Researcher: The target is a bacterial arsenate reductase: MSTLTILHNPRCSKSRQTLELLKQKGYEPDVIEYLKTPLNAVQLKDVMVKLGLTDPRKMMRVKESEYIENDLASAELTADDLLKAMASFPKTMERPIVITDDAARIGRPPESVLEIL

The starting nanobody is: EVQLVESGGGLVQPGGSLRLSCAASGRISSINVMAWYRQAPGKGRELVAGIDRDGFTLYADSVKGRFTISRDNAKNTLYLQMNSLRPEDTAVYYCVAYSRVLDDLRDDGTVRAGYWGQGTLVTVSS

Predicted starting complex, target first:
Amino acid sequence: MSTLTILHNPRCSKSRQTLELLKQKGYEPDVIEYLKTPLNAVQLKDVMVKLGLTDPRKMMRVKESEYIENDLASAELTADDLLKAMASFPKTMERPIVITDDAARIGRPPESVLEIL
Amino acid sequence: EVQLVESGGGLVQPGGSLRLSCAASGRISSINVMAWYRQAPGKGRELVAGIDRDGFTLYADSVKGRFTISRDNAKNTLYLQMNSLRPEDTAVYYCVAYSRVLDDLRDDGTVRAGYWGQGTLVTVSS
Repeated sequence: MSTLTILHNPRCSKSRQTLELLKQKGYEPDVIEYLKTPLNAVQLKDVMVKLGLTDPRKMMRVKESEYIENDLASAELTADDLLKAMASFPKTMERPIVITDDAARIGRPPESVLEIL
Repeated sequence: EVQLVESGGGLVQPGGSLRLSCAASGRISSINVMAWYRQAPGKGRELVAGIDRDGFTLYADSVKGRFTISRDNAKNTLYLQMNSLRPEDTAVYYCVAYSRVLDDLRDDGTVRAGYWGQGTLVTVSS
């Protein structure tokens, strides 16, 4: 594997557990705090496909206040609209996400990320 | 395991068309998304287009309106119709298949998150 990245939120227990698991297995991932350095819509589209998804809502936190307040459940929104929204409201992205050159996994549970290593 | 075999690449003049095919075989029941990625010389791999089991499609902005992704579920074959080709489309094109997160509970250790073909070269040059 040429690269290993974790989209990390230090305030999230699953995100901390996933990062610790990677370190315990001997990996040194590039840590991106996506709330401070948000991904753009192009990057999020790539992550979504690597997760095996085409519906951005499947990688979003649909109970998040910014999701609800911006009406992101609306049937009129396209996948591109939702990816742009996720880039603008990074709290709406599910976390953590571990990414390699070839694939991605959401660390829920944390052990799921071992499938791509 | 899933095996992916691409075909249909070649040399084409600007403005021309090509159709790529990707035959999938093996344990394909867990595959949710199939996609085309491409890699131009000296560049990283980039997403071109994707399609899921229900037929929802997505495209990179650079190919919208020119490329069409489709799949034939009966033949387990992915297609990419490329029209109005430009020199910038020159790349090795890879067929990729992604499984659902946590859907396959096999104990044999052969399940992978993503499977990649060996690639097919498309050259757009006058």

Modeller: Every structure and binding outcome here is a computed prediction, with nothing measured.

Researcher: Numbering each chain sequentially, the binder's F56 in CDR2 only grazes target T54. What does F56Y do?

Modeller: It is predicted to stabilize the complex, and this design becomes the running best. The tyrosine rests against target T54, so the added hydroxyl may give the ring a little more reach toward that loop.

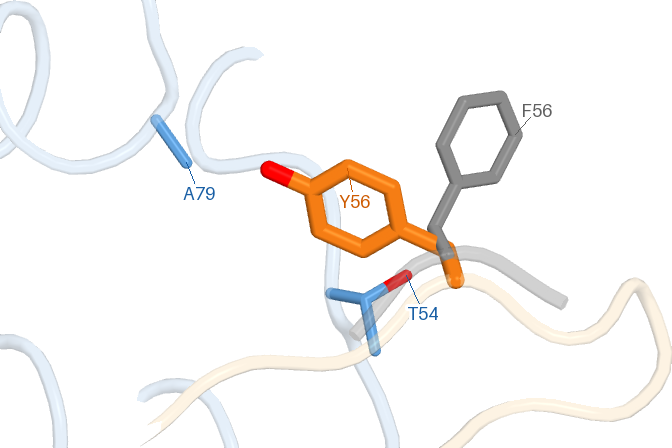
F56Y near target T54 and A79, with the old side chain gray, the new one orange and target residues blue. Throughout, dashed lines are the polar contacts of just the one model drawn; only those that persist from model to model count as bonds in the text.

Researcher: In CDR3, binder Y98 lies against target V49, K50, G52 and A103 and hydrogen-bonds to the D102 backbone. How does Y98N fare?

Modeller: It comes out far behind in the prediction, with no reliable binding pose. Asparagine can form hydrogen bonds, but it probably lacks the length and broad surface that let tyrosine span the target's helix and neighboring loops.

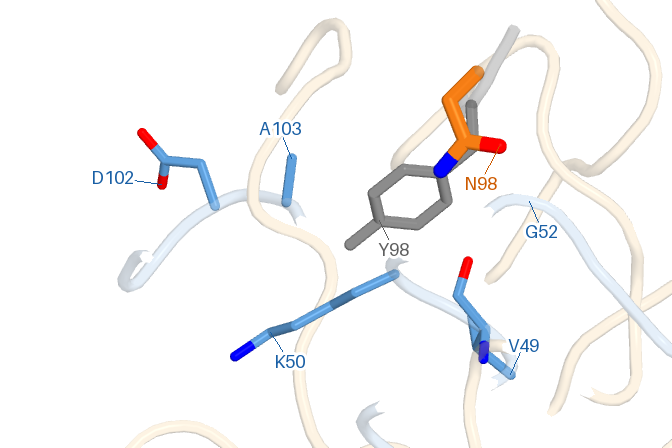
Y98N laid onto the earlier pose, with target V49, K50, G52, D102 and A103.

Researcher: Binder A113, also in CDR3, brushes target A103, R105, E115 and I116. What about A113Y?

Modeller: The prediction is about level, so the running best keeps alanine. The tyrosine hydrogen-bonds to target R105 and leans on both R105 and I116, while binder V101 loses its contact with that arginine. The gain and loss may cancel.

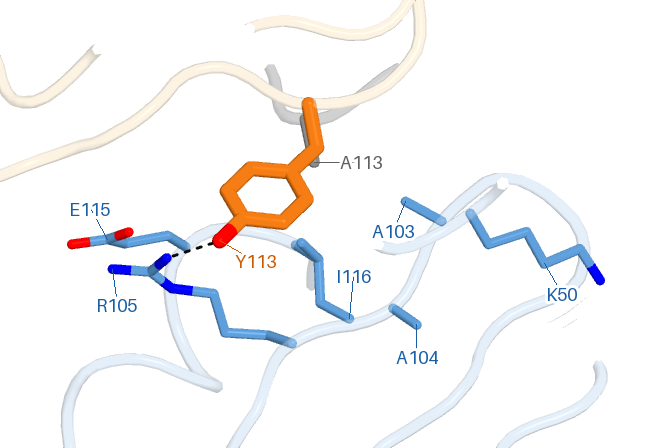
A113Y among target A103, R105, E115 and I116.

Researcher: V33E changes a CDR1 valine that sits against target G52 and L53. What happens?

Modeller: It is predicted to destabilize the complex severely, and the binder has no dependable placement. Glutamate likely brings a charge into a close nonpolar contact, where it would shed water without finding a compensating partner.

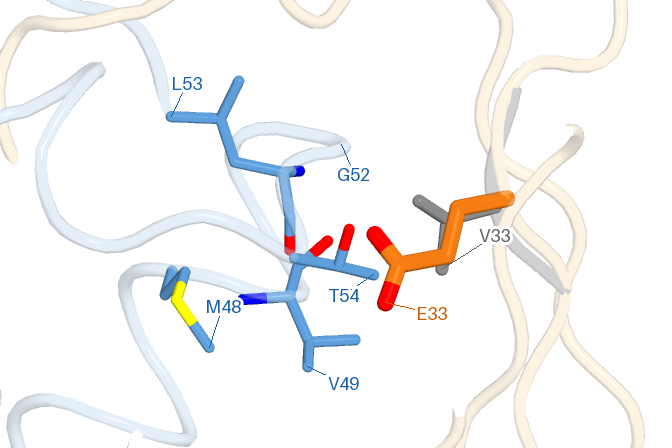
V33E laid onto the earlier pose, beside target G52, L53 and T54.

Researcher: Nearby in CDR1, A35 makes only slight contact with target V49. And A35V?

Modeller: That design falls far behind in the prediction and yields no trustworthy pose. Valine's two extra methyl groups may crowd the interface or disturb the nanobody's own packing, though the contacts cannot settle this.

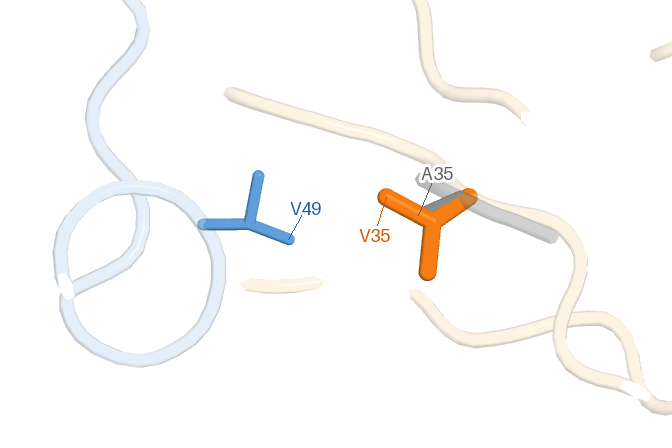
A35V beside target V49.

Researcher: One design combines Y56T in CDR2 with S99G and G114S in CDR3. Beforehand, binder Y56 rests on target T54, S99 skims target L51, G52 and R105, and G114 grazes target A103. How does it compare?

Modeller: It comes out ahead in the prediction, and all three substitutions enter the running best. Binder T56 only brushes target T54, G99 has no lasting contact, and S114 hydrogen-bonds to the target's D102 backbone. Elsewhere, binder R100 gains a salt bridge with target E115, and binder R106 a hydrogen bond to the target's L117 backbone.

In exchange, binder N32 loses its bond to the target's G52 backbone, and binder Y98 loses its bond to target D102 and its packing on target A103. Glycine's flexibility and serine's hydroxyl may help CDR3 settle differently, but no single substitution can take the credit.

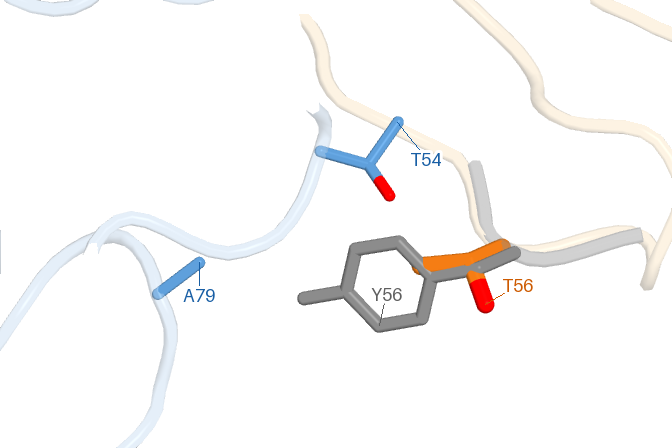
Y56T near target T54 and A79.

Researcher: With binder S114 now bonded to the target's D102 backbone, what does S114R do?

Modeller: It is predicted to destabilize the complex greatly. The arginine forms a salt bridge with target D102, hydrogen-bonds to the target's I116 backbone, and presses on both residues and A103. However, the pose shifts. Although binder Y98 regains its backbone bond, binder R45 loses its salt bridge to target D102, and binder R100 and R106 lose their links to target E115 and L117. The long side chain seems to make its contacts at its neighbors' expense.

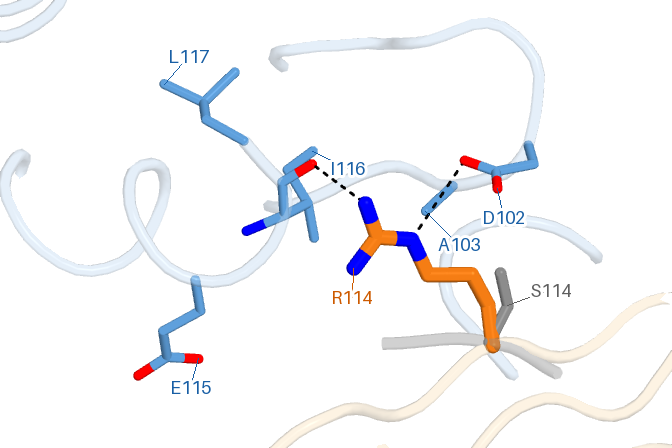
S114R with target D102, A103, E115, I116 and L117.

Researcher: Consider N32Y in CDR1 with R100N and V111N in CDR3. Binder N32 grazes target G52 and V111 grazes target E115, while R100 pairs with that glutamate near the target's positive R105.

Modeller: Predicted stability is essentially unchanged, and the running best stays. Binder Y32 and N100 lightly touch target G52, N111 has no steady partner, and R106 loses its bond to target L117. These contacts may be peripheral, or relief from charge repulsion may offset their loss.

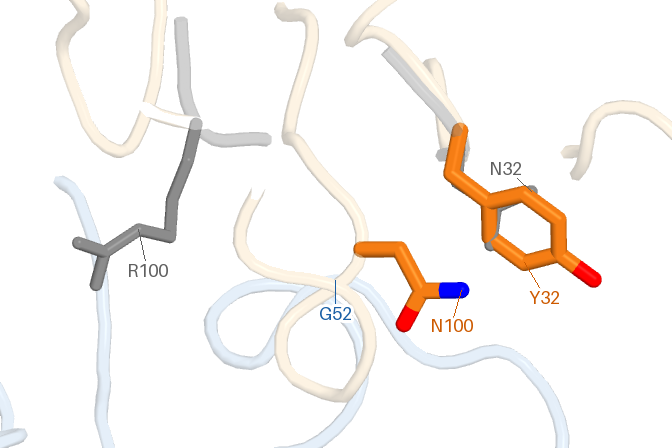
R100N and N32Y near target G52, with the old binder laid onto the new pose.

Researcher: What if S114L replaces the serine that bonds to the target's D102 backbone?

Modeller: The prediction puts it far behind. Leucine lies against target D102 and bonds to it backbone to backbone. Binder Y98 trades target V49 for L51, and binder V111 and R112 pick up target E115 and R105, respectively, but the salt bridge from binder R100 and the bond from R106 disappear. As with arginine, bulk here appears to rearrange CDR3.

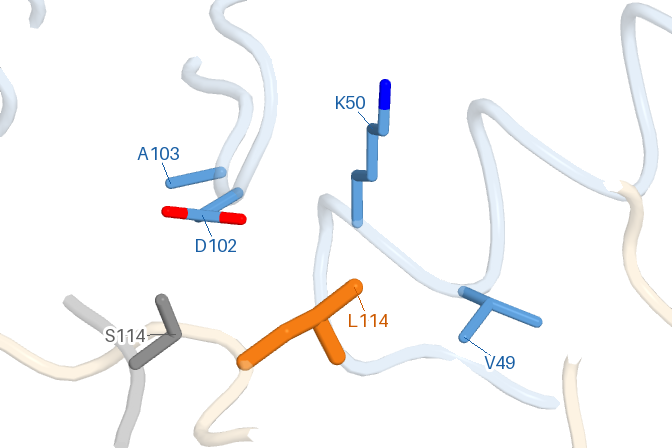
S114L with target V49, K50, D102 and A103.

Researcher: How about Y59K, V111L and S114K together? The backbone of Y59 in CDR2 bonds to target K45, binder V111 skims target E115, and binder S114 bonds to target D102.

Modeller: They are predicted to destabilize the complex sharply, leaving no credible pose. Lysine at 114 fits the trouble with larger residues there, and lysine at 59 could repel target K45, but their effects cannot be separated.

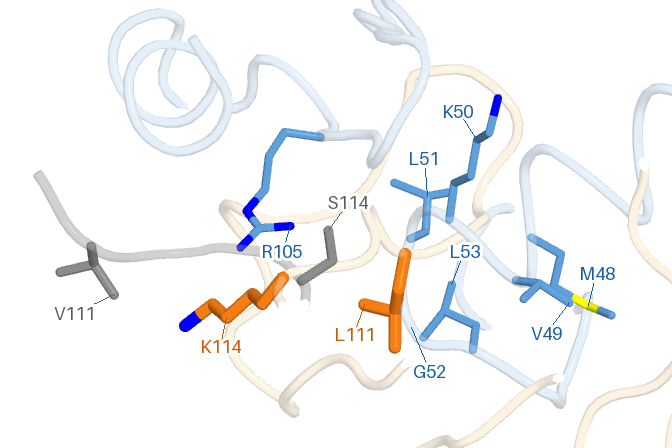
S114K and V111L laid onto the earlier pose, with target residues including V49, K50 and R105.

Researcher: Within CDR3, Y98 rests on target V49 and K50, R100 pairs with target E115, and R106 bonds to the target's L117 backbone. What follows from Y98L, R100F and R106E?

Modeller: The design comes out far behind in the prediction, without a reliable placement. Losing the tyrosine ring may matter, as may swapping two positive charges for a neutral and a negative one near the target's acidic end. The blame could be shared.

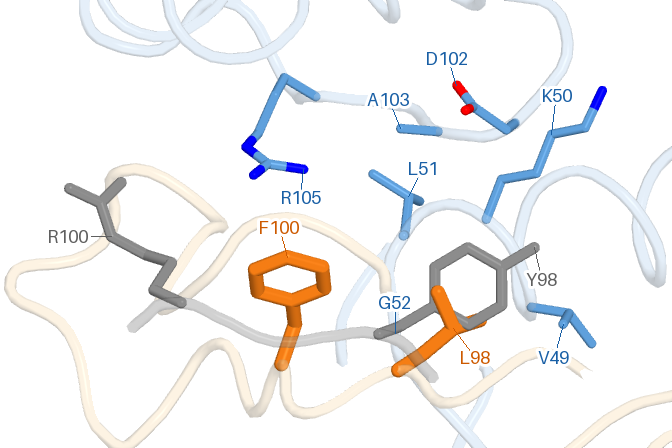
Y98L and R100F with target V49, K50, D102 and R105.

Researcher: Take Y59I, R100Y and V111I. These change the binder residues that bond to target K45, pair with target E115 and graze that same glutamate, respectively.

Modeller: A large destabilization is predicted, along with a shifted pose. Binder I59 keeps the bond to target K45, as a backbone contact can. Binder I111 settles against target E115, while Y100 finds no steady partner.

Binder N32 and Y98 regain their bonds to the target backbone, and binder L58 moves from target V49 to M48, but binder R106 and S114 lose their hydrogen bonds. The altered fit may be the cost, though its source is unclear.

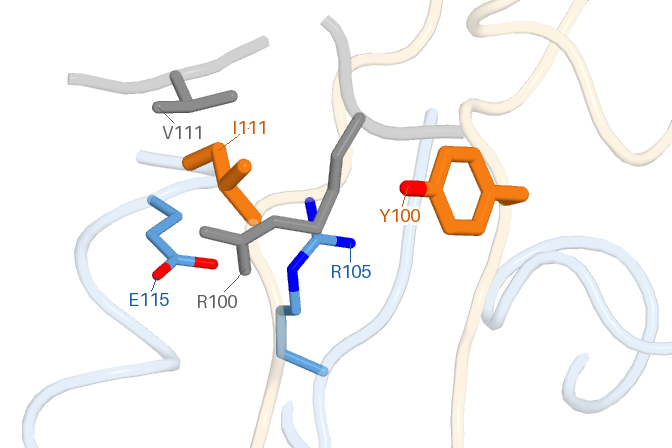
V111I and R100Y near target R105 and E115, with the old binder laid onto the new pose.

Researcher: What of V33L, R100H and S114K? Binder V33 sits against target G52 and L53, R100 pairs with target E115, and S114 bonds to target D102.

Modeller: This combination lands far behind in the prediction, and no pose is convincing. Leucine keeps position 33 nonpolar but might be too large. With lysine also at 114, the design cannot establish that.

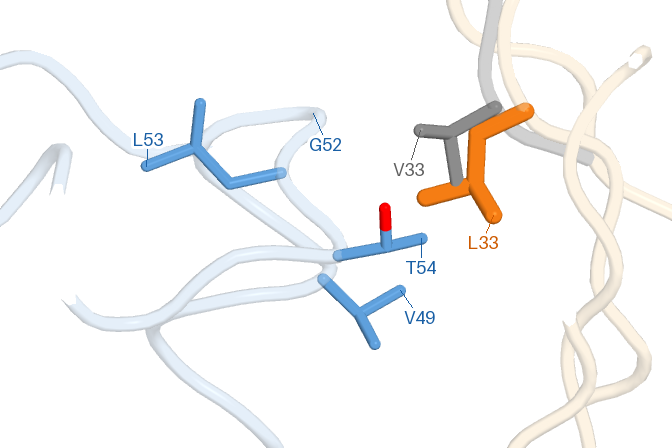
V33L beside target V49, G52, L53 and T54.

Researcher: Binder T56 lightly touches target T54. What does T56Y do in the running best?

Modeller: It is predicted to destabilize the complex, so threonine stays. Tyrosine again rests on target T54, while binder R106 loses its bond to target L117. That bond was also lost without penalty in the design containing N32Y, so the contacts explain little. Tyrosine beats phenylalanine in one background and trails threonine in another, suggesting that more packing here is not enough by itself.

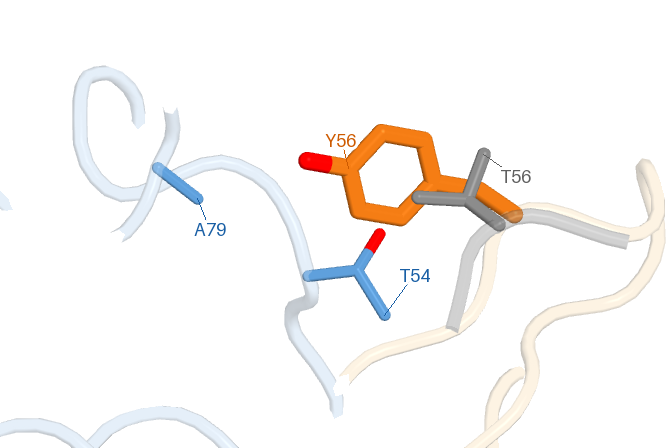
T56Y near target T54 and A79.

Researcher: Suppose D52K and L58I in CDR2 accompany Y98P. Binder D52 touches and hydrogen-bonds to target T54, L58 lies against target K45, V49 and T54, and Y98 covers target V49 and K50.

Modeller: The prediction places this far behind, with no dependable pose. Charge reversal at 52, altered branching at 58 and proline's backbone constraint at 98 could each disrupt the fit, and none is isolated.

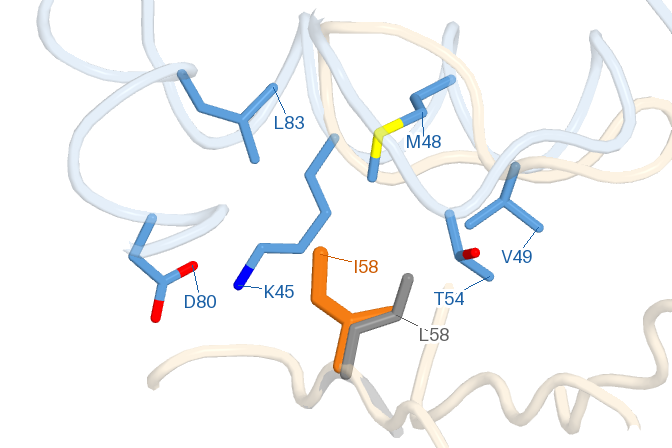
L58I laid onto the earlier pose, with target K45, M48, V49 and T54.

Researcher: And Y98T alone, replacing the ring that lies on target V49 and K50?

Modeller: It is predicted to destabilize the complex heavily, again with no trustworthy placement. Threonine retains a hydroxyl but little of the reach. Together with Y98N, this suggests that the large aromatic surface is what matters.

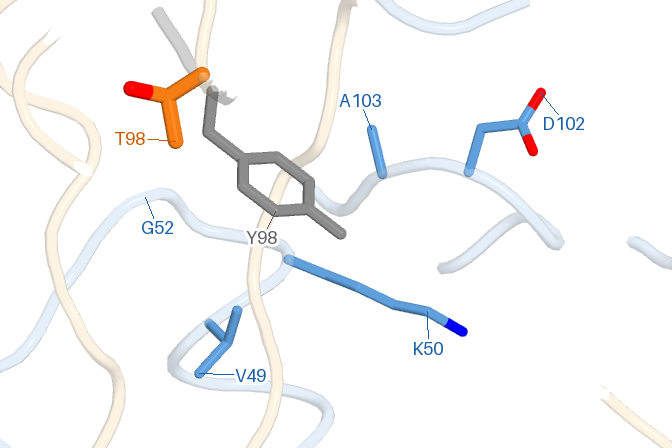
Y98T laid onto the earlier pose, with target V49, K50, G52, D102 and A103.

Researcher: Binder R106 hydrogen-bonds to the backbone of L117, the target's terminal residue. How does R106Y fare?

Modeller: It comes out far behind in the prediction. Tyrosine makes no lasting contact, and binder R100 loses its salt bridge to target E115. A flexible, positive side chain may suit this acidic end of the target. Still, the design containing N32Y lost both links and stayed level, so they do not fully explain the drop.

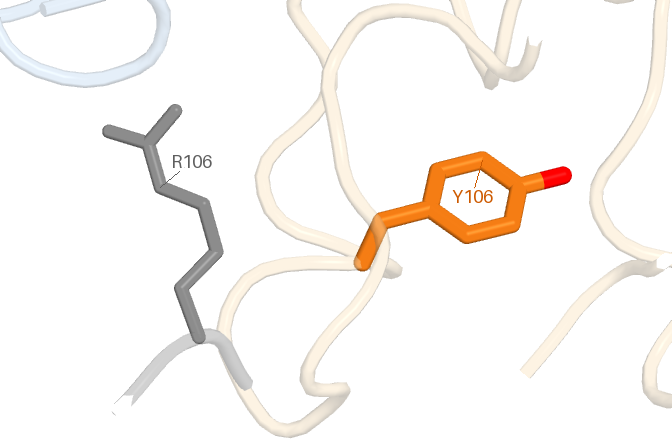
R106Y with the old binder laid onto the new pose and no target residue close enough to draw.

Researcher: What about R100N alone? That binder arginine pairs with target E115 and sits close to target R105.

Modeller: The prediction is about even, and the running best keeps arginine. Asparagine has no steady target contact. It removes both an attraction to the glutamate and a repulsion from the target's arginine, which plausibly balance.

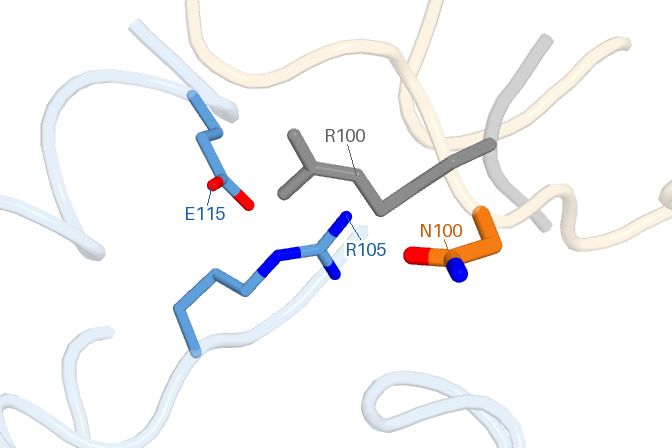
R100N near target R105 and E115.

Researcher: Which design is best overall?

Modeller: The one carrying F56T, S99G and G114S relative to the start. It comes out far ahead of the starting nanobody in the prediction, with a confidently modelled interface.

Its sequence is: EVQLVESGGGLVQPGGSLRLSCAASGRISSINVMAWYRQAPGKGRELVAGIDRDGTTLYADSVKGRFTISRDNAKNTLYLQMNSLRPEDTAVYYCVAYGRVLDDLRDDGTVRASYWGQGTLVTVSS

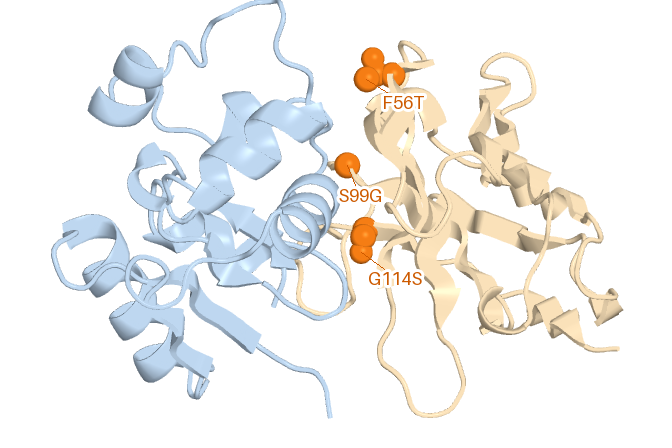
The whole final complex, with the target pale blue, the binder pale orange and side chains that differ from the start as orange spheres.

Researcher: What does this target want from a binder?

Modeller: The predictions favor close packing along the target's helix and loop from K45 to T54. The clearest preferences in the binder are a large aromatic at 98, a compact nonpolar residue at 33 and a small one at 35. Binder L47 and L58 add nonpolar contact, while Y37, D52 and the Y59 backbone hydrogen-bond to target D46, T54 and K45, respectively, and binder K64 pairs with target D80. No single substitution tests those supporting contacts.

Around target D102, the predictions favor a small hydrogen-bonding serine at binder position 114, alongside framework R45 and W116. They favor it in combination with binder T56 and G99, and with arginine at 106 reaching the target's end. Binder positions 100 and 113 look more tolerant, accepting asparagine and tyrosine, respectively.

The predictions argue against a negative charge at binder position 33, added bulk at 35, short polar residues at 98, tyrosine at 106 and large side chains at 114, even when those large side chains make new contacts of their own.